# Mutating a minibinder against MngR

The target is the DNA-binding transcriptional repressor MngR from Streptomyces.

Target sequence: MPQDSPRGTYLQVAESIRTRIVEDPHLVDLPPVSRLMEDHGVSRSLVTRALKSLQRDGVVTSIQGAGWRVVRSEDDARPLVDRIRAVFAEDSLGIGDTFPSEAQLCARFGRSRTAIRSALAELEGTGLLERVPGKPRTVRVVPEEQTGP

Starting binder: SGFLSAEDRAAVRALSPEKAAGFWRFYYRNARIFMPELRRLRAEGDWEAYRHVARTRREVLRKRLAEYLQ

Computed backbone of the complex, before any changes:
């Protein structure tokens, strides 16, 4: 899709890189900028602008002296219950919405079913989720953003 | 709105448990990669760009689902 403006071109490059990252789960280190320039037929400044746009969105990060790397979910060191609590905002869940299943959460966080169930039990105990035997969990209360008094 | 049609969700439910888990792992990686931009475009009101990126995300998801259905 040719575009006349540099804004359109760097967005096309960013979209292509984003798609490549999603489709290749083993991609950790991006190709060098020189290779991305060649692959897309664009200048270094356009590639760099695309990468910085992706960095702003938390998709990639610049590694000092080594190039660009995909930000991976396992780099999140927060306790599992806090990572699962963040799902409310990440998935834009509201009261009455179906919460992701145990299988979905296992796949999302790369953790055992036992670990996921333990974290969910904590969230159920705080009143954020409702569980009815034989039915998916639903959102009972949406956690508010943390604000200081 | 959702990024899987009702037809696609039914197809995922028909997969073996192992394949369904693989698909959901891909789905959430896709979300982590695409949703920050989608949220930003929505907040900016850039609906032309939003629709384009949303379509790209859906196409990527459908391609992977089709691979599991083969």
């Amino acid at each position: 899709m040719p575009q006349d403006s540099p804004r359109g071109t760097y967005l096309q490059v960013a979209e292509s890189i984003r798609t490549r990252i999603v489709e290749d789960p083993h991609l950790v280190d991006l190709p060098p900028v020189s290779r991305l320039m060649e692959d897309h037929g664009v200048s270094r400044s356009l590639v760099t602008r695309a990468l910085k746009s992706l960095q702003r969105d938390g998709v990639v990060t610049s590694i000092q002296g080594a190039g660009w790397r995909v930000v991976r979910s396992e780099d999140d060191a927060r306790p599992l219950v806090d990572r699962i609590r963040a799902v409310f905002a990440e998935d834009s869940l509201g009261i009455g919405d179906t919460f992701p299943s145990e299988a979905q959460l296992c796949a999302r966080f790369g953790r055992s079913r036992t670990a996921i169930r333990s974290a969910l039990a904590e969230l159920e105990g705080t009143g954020l989720l409702e569980r009815v035997p034989g039915k998916p969990r639903t959102v009972r209360v949406v956690p508010e953003e943390q604000t200081g008094p | 709105s959702g990024f899987l049609s009702a037809e696609d969700r039914a197809a995922v439910r028909a997969l073996s448990p192992e394949k369904a888990a693989g698909f959901w792992r891909f789905y959430y990686r896709n979300a982590r990669i695409f949703m920050p931009e989608l949220r930003r475009l929505r907040a900016e009101g850039d609906w032309e760009a939003y629709r384009h990126v949303a379509r790209t995300r859906r196409e990527v998801l459908r391609k992977r689902l089709a691979e599991y259905l083969q």

Every structure and outcome here comes from a computed prediction, and none is measured.

## Trial 1: N to S at position 30, I to V at 33, E to H at 37

Q: Binder N30 rests on target V22, I33 contacts target R18, I21, V22 and V59, and E37 forms a salt bridge with target R18. Is the variant predicted to bind more strongly than the starting design?

A: Yes, far more strongly, and it becomes the baseline. The pose shifts. Binder S30 still meets target V22, V33 keeps every partner except target I21, and H37 lies against target R18 and hydrogen-bonds to it. Smaller side chains at 30 and 33 may seat the helix better, though the three effects cannot be separated.

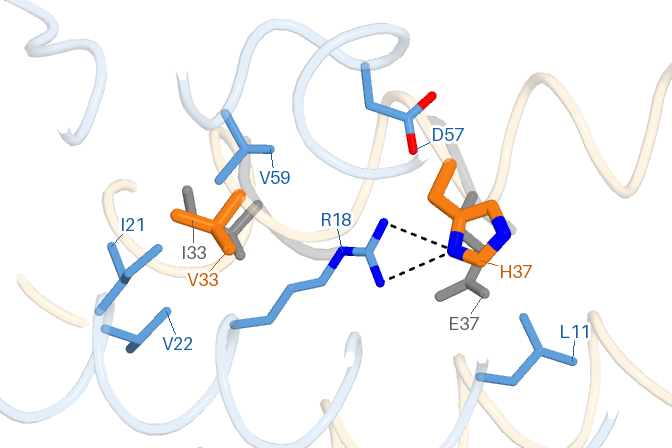
I to V at position 33 and E to H at 37 near target R18, V22 and V59, with old side chains gray, new ones orange and target residues blue. Here and below, any dashes link polar atoms that lie close in one sampled model; only those that persist from model to model count as bonds in the text.

## Trial 2: V to I at position 33, E to K at 48, H to V at 52

Q: Binder V33 contacts target R18, V22 and V59, E48 grazes target R7, and H52 hydrogen-bonds to target E15. Which way does predicted affinity move?

A: Sharply downward. In a shifted pose, binder I33 keeps the same partners, K48 has no stable contact, and V52 meets target L11. Losing the bond to target E15 may contribute.

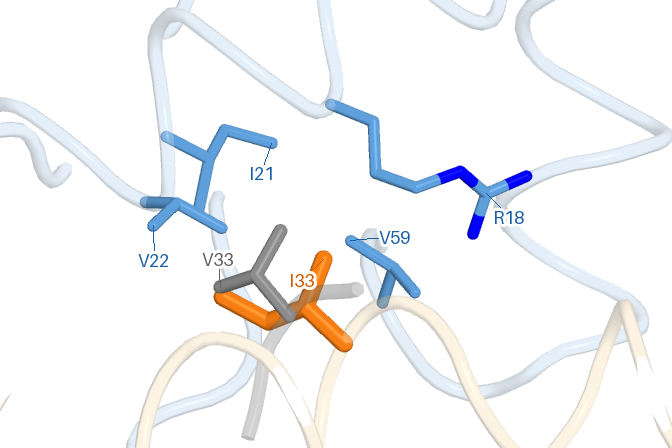
V to I at position 33, with target R18, I21, V22 and V59.

## Trial 3: V to L at position 53, K to Y at 63

Q: On the binder's third helix, V53 brushes target E15 and K63 pairs with target E23. Is the variant expected to attach better?

A: No, much less well, and it cannot be placed reliably. Leucine may crowd target E15, while tyrosine gives up the charge that a salt bridge needs.

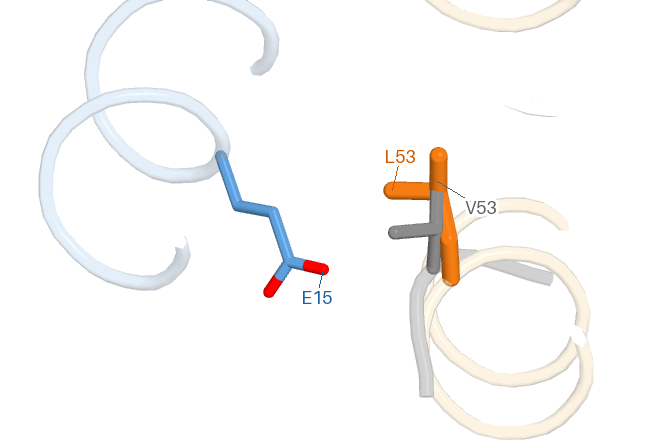
V to L at position 53, overlaid on the baseline pose beside target E15.

## Trial 4: F to L at position 26, S to D at 30, P to W at 36

Q: On the binder's second helix, F26 touches target V22 and E23, S30 meets target V22, and P36 rests on target D57. Does the modelled binder become less sticky?

A: Yes, far less, with no dependable pose. A charge beside nonpolar target V22 or a bulky ring at 36 could be responsible.

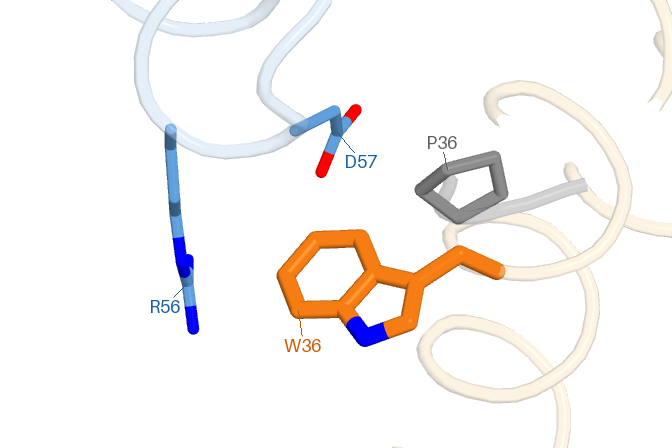
P to W at position 36, overlaid on the baseline pose beside target R56 and D57.

## Trial 5: Y to W at position 28, R to L at 32, R to N at 39

Q: Binder Y28 lies against target Q104 and R108, R32 touches target S73, and R39 hydrogen-bonds to the backbone of target E90. What is the verdict?

A: Strongly unfavorable for predicted binding, and the pose is uncertain. Replacing two long, charged arginines may cost contacts with this polar surface.

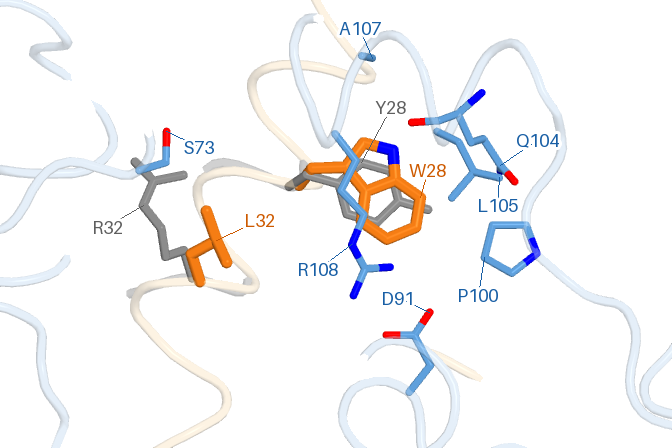
Y to W at position 28 and R to L at 32, overlaid on the baseline pose near target S73, Q104 and R108.

## Trial 6: R to H at position 25, R to K at 39

Q: Binder R25 rests on target A107, and R39 bonds to the backbone of target E90. Is this variant a stronger predicted binder?

A: No, much weaker. Binder H25 hydrogen-bonds to the backbone of target A107, but K39 only skims target A89, and H52 loses its bond to target E15. Keeping the charge at 39 may not replace arginine's reach and hydrogen bonding.

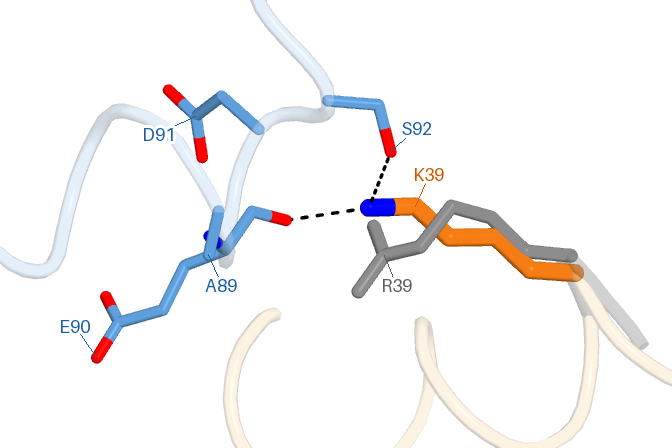
R to K at position 39 near target A89 and E90, with the old binder overlaid on the new pose.

## Trial 7: F to Y at position 34, P to M at 36, V to Q at 60

Q: Binder F34 covers target R18 and V22, P36 meets target D57, and V60 touches target T19. In which direction is affinity expected to shift?

A: Steeply downward. Binder Y34 keeps only target R18, M36 stays on target D57, and Q60 reaches target V22. Binder R29 loses its bond to target V22, and V33 leaves target V59, suggesting a disturbed hydrophobic patch.

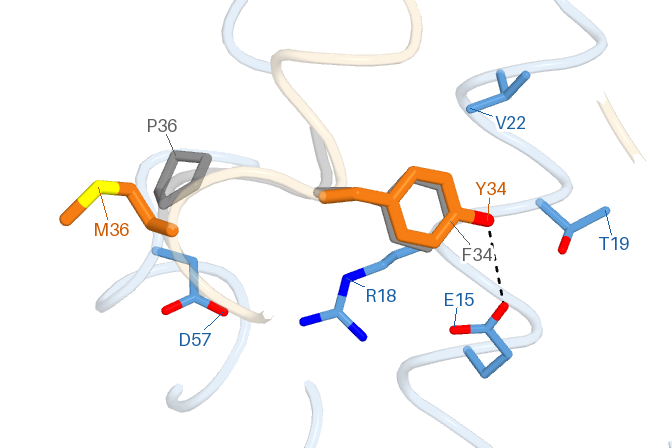
F to Y at position 34 and P to M at 36, with target R18, V22 and D57.

## Trial 8: R to K at position 32, D to E at 46, V to L at 53

Q: Binder R32 touches target S73, loop residue D46 pairs with target R7, and V53 grazes target E15. Does the binder attach better in the prediction?

A: No, far less well, and no trustworthy pose emerges. Both variants with binder L53 behave this way, which casts suspicion on leucine without isolating it.

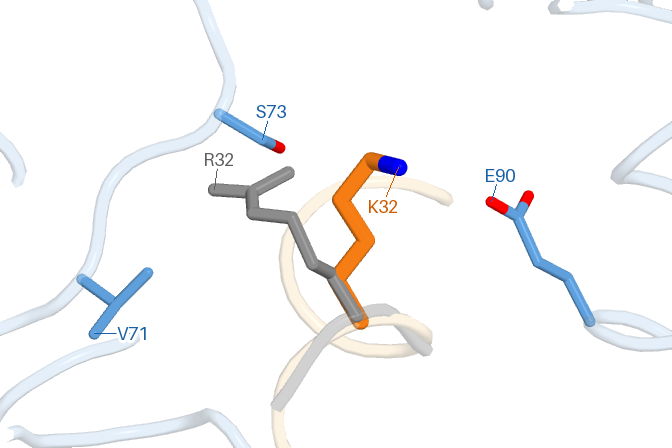
R to K at position 32, with target V71, S73 and E90.

## Trial 9: R to H at position 39, D to E at 46, E to V at 48

Q: Binder R39 bonds to target E90, while D46 pairs with target R7 and E48 brushes it. Is the variant predicted to be less sticky?

A: Yes, less sticky. Binder E46 keeps the salt bridge, but H39 and V48 make no lasting contact. The pose shifts and contacts with target Q104 and A107 disappear, perhaps because binder R39 helps hold that side in place.

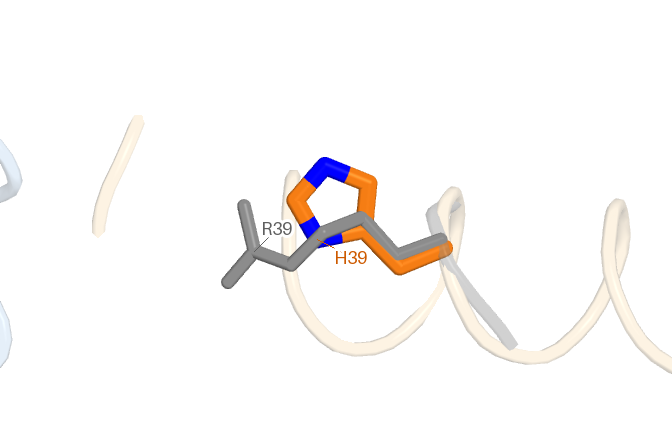
R to H at position 39, with the old binder overlaid on the new pose.

## Trial 10: F to L at position 26, V to T at 53

Q: Binder F26 lies against target V22 and E23, and V53 just reaches target E15. What verdict do these mutations earn?

A: Favorable; predicted binding goes up, and both enter the baseline. Binder T53 hydrogen-bonds to target E15. Binder L26 stays on target V22 and R29 now leans on it too, although V33 loses its backbone bond to target R18. Threonine is about valine's size but offers a hydroxyl, which plausibly suits the nearby carboxylate. Leucine may also contribute.

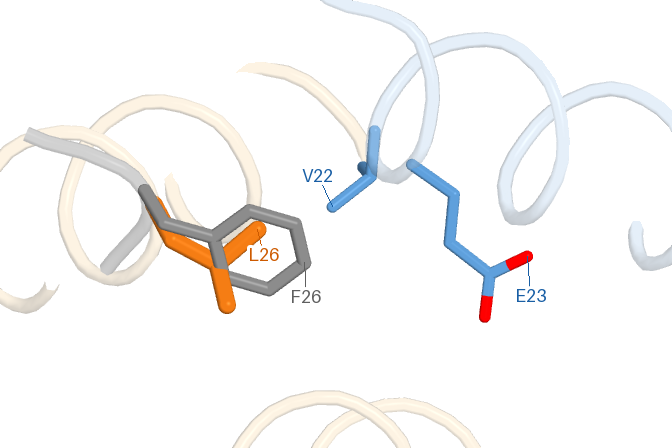
F to L at position 26, with target V22 and E23.

## Trial 11: H to N at position 52, V to N at 60

Q: In the new baseline, binder H52 lightly touches target E15, and V60 skims target T19, V22 and E23. Is the variant computed to bind more strongly?

A: No, more weakly. Binder N52 still only brushes target E15, and N60 gains a hydrogen bond to target E23. Binder T53 loses its bond to target E15, which may outweigh that gain.

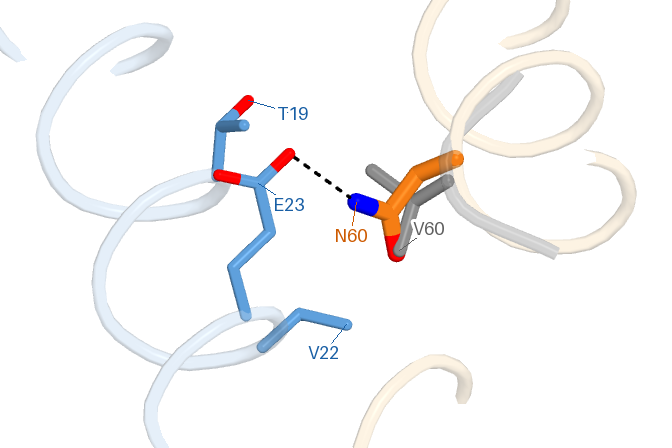
V to N at position 60, with target T19, V22 and E23.

## Trial 12: R to E at position 25, F to V at 34, R to I at 40

Q: Binder R25 touches target A107, and F34 covers target R18 and V22. Binder R40 pairs with target D57, close to the like charges of target R18 and R56. Where does predicted affinity go?

A: Far downward, with no reliable placement. Losing an aromatic ring and a salt bridge may cost more than relieving repulsion saves, and the charge reversal could add to the loss.

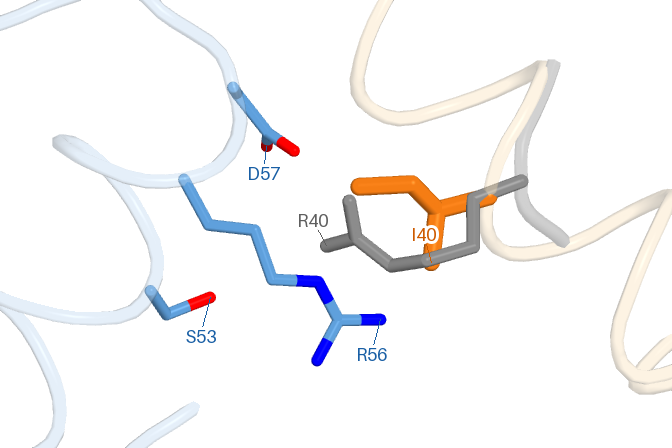
R to I at position 40, overlaid on the baseline pose near target S53, R56 and D57.

## Trial 13: Y to K at position 28, H to W at 37

Q: Binder Y28 contacts target Q104 and R108, and H37 rests on target R18. Is better attachment predicted?

A: No, about as before, so the baseline stays. Binder W37 spans target L11 and R18, while K28 meets target E90 but sits near positive target R108. The shifted pose trades contacts at target Q104 and A107 for others at target E90 and S92, so gains and losses may cancel.

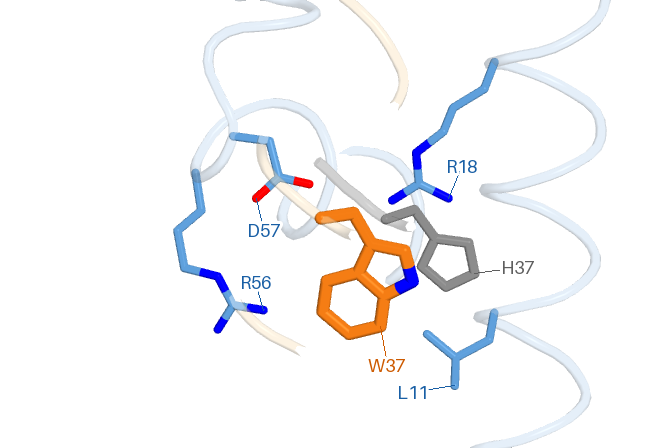
H to W at position 37, with target L11, R18, R56 and D57.

## Trial 14: R to H at position 25, R to N at 29

Q: Binder R25 meets target A107. Binder R29 lies across target V22 and P25 and hydrogen-bonds to the former's backbone. Does predicted stickiness fall?

A: Yes, it falls. Binder H25 only grazes target P25 and E74, and N29 only skims target I21, V22 and R72. The replacements are probably too short to keep the arginines' contacts.

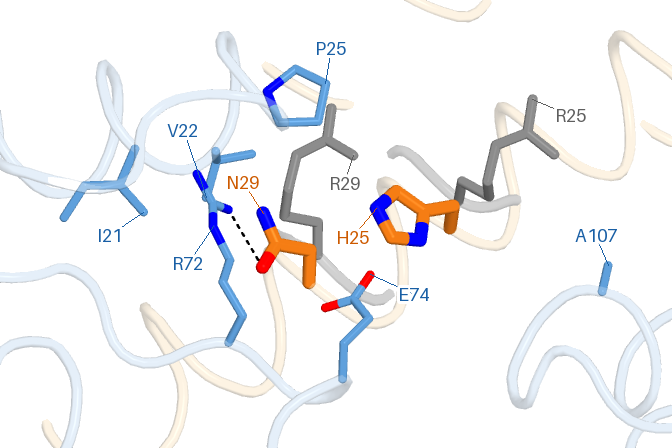
R to N at position 29 and R to H at 25, with target V22, P25 and A107.

## Trial 15: S to I at position 30, H to S at 37

Q: Binder S30 sits against target V22, and H37 against target R18. What is the verdict on this pair?

A: Very unfavorable; modelled binding drops sharply, even though binder S37 hydrogen-bonds to target R18 and D57. Binder I30 touches target V22, but binder L26, V33 and F34 all lose it. A larger residue at 30 may wedge its neighbors away.

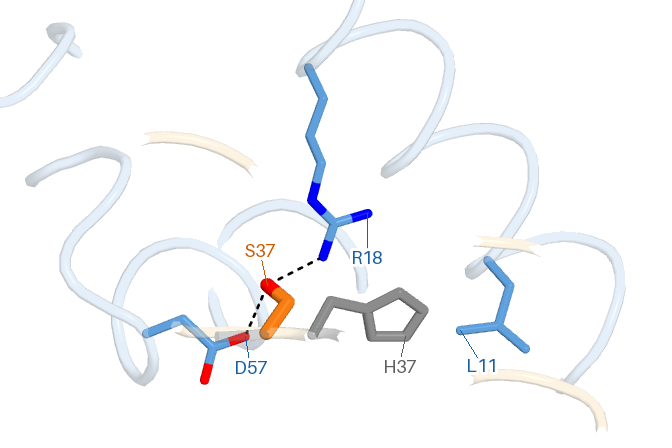
H to S at position 37, with target L11, R18 and D57.

## Trial 16: R to S at position 29, H to D at 37

Q: Binder R29 holds target V22 and P25, and H37 leans on target R18. Is a stronger binder expected?

A: No, a much weaker one. Binder D37 forms a salt bridge with target R18, but S29 scarcely reaches target V22, and T53 loses its bond to target E15. The new charge pair apparently cannot repay those losses.

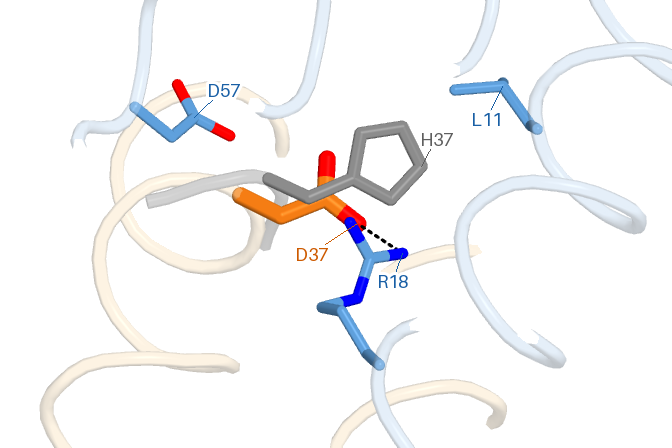
H to D at position 37, with target L11, R18 and D57.

## Trial 17: S to Y at position 30, K to A at 63, R to Q at 64

Q: Binder S30 meets target V22, while K63 and R64 brush target E23. Which way does computed affinity shift?

A: Downward, by a lot. Binder A63 and Q64 have no stable partners. Binder Y30 touches target V22, while binder L26 and R29 stop resting on it. Despite new contacts around target Q104, bulk at 30 again seems disruptive.

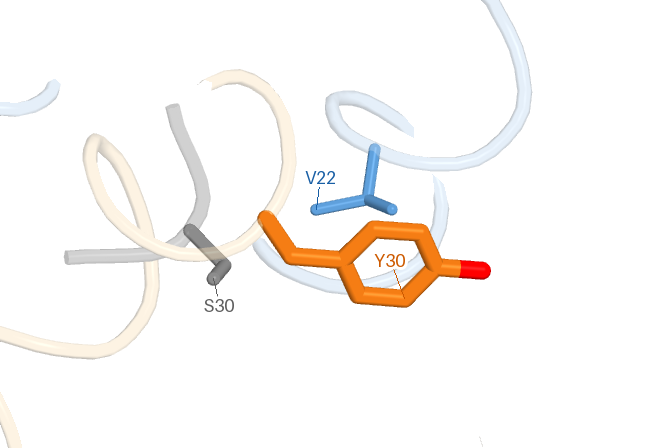
S to Y at position 30, beside target V22.

## Trial 18: R to S at position 25, Y to F at 28, V to M at 33

Q: Binder R25 touches target A107, Y28 meets target Q104 and R108, and V33 sits among target R18, V22 and V59. Does the modelled variant attach better?

A: No, less well. Binder F28 keeps its partners, and M33 adds target I21 and a backbone bond to target R18, while S25 hardly reaches target A107. That loss may matter, but the contacts do not clearly explain the result.

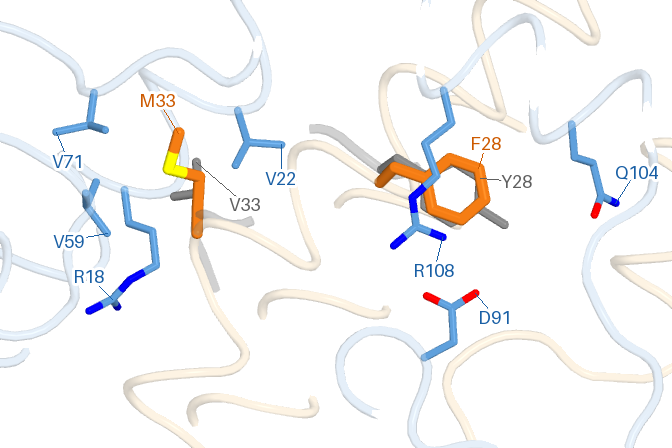
V to M at position 33 and Y to F at 28, with target R18, V22, V59, Q104 and R108.

## Trial 19: R to H at position 25, K to L at 63

Q: Binder R25 rests on target A107, and K63 grazes target E23. Is the binder expected to become less sticky?

A: Yes, less sticky. Binder H25 merely brushes target P25, and L63 makes no lasting contact. Every variant replacing binder R25 fares worse, suggesting that its length or charge helps, though it is never changed alone.

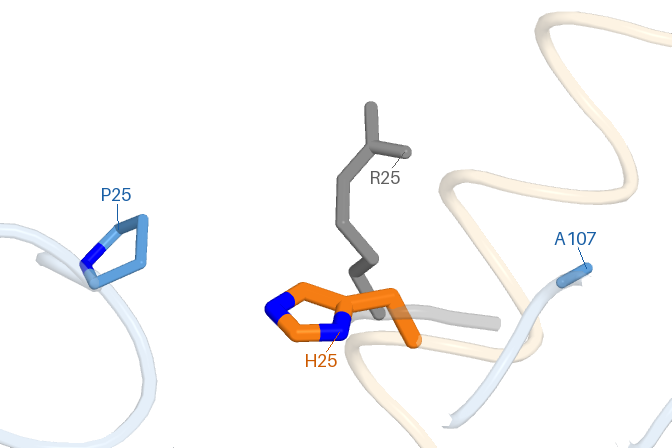
R to H at position 25, with target P25 and A107.

## The resulting design

The best design comes from trial 10 and is predicted to bind far better than the start. It carries F to L at position 26, N to S at 30, I to V at 33, E to H at 37 and V to T at 53.

Final binder: SGFLSAEDRAAVRALSPEKAAGFWRLYYRSARVFMPHLRRLRAEGDWEAYRHTARTRREVLRKRLAEYLQ

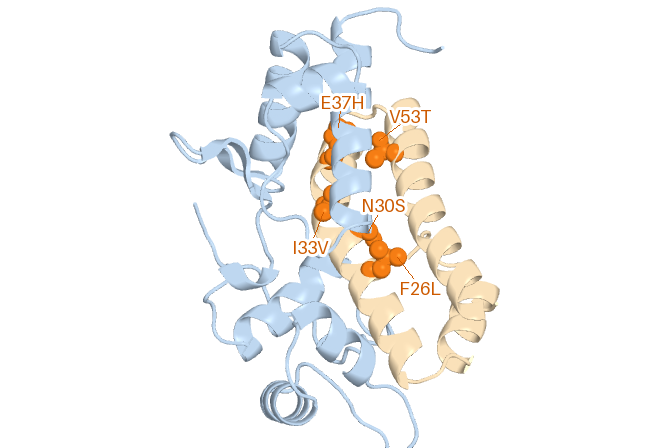
The final complex, with the target pale blue, the binder pale orange and side chains that differ from the start as orange spheres.

## What this target wants from a binder

Because every trial combines mutations, preferences at single positions are inferences. The predictions favor a close fit of the binder's second helix around target R18, V22 and V59. On the binder, that means nonpolar L26, small S30, compact V33 and aromatic F34, with long R29 reaching the backbone of target V22. A ring at 37 appears to suit target R18, with histidine retained and tryptophan tolerated in one combination.

Around this center, the predictions favor small hydroxyl-bearing side chains, binder T53 and T56, facing target E15. They also favor keeping binder P36 and R40 at target D57, R32 at target S73, and W24, R25 and Y28 along target Q104, A107 and R108.

The changes to avoid, by these predictions, are bulk or negative charge at binder position 30, leucine at 53, and shorter replacements for the arginines at 25, 29, 32 and 39. Added hydrogen bonds or salt bridges do not rescue the variants that loosen the fit around target V22.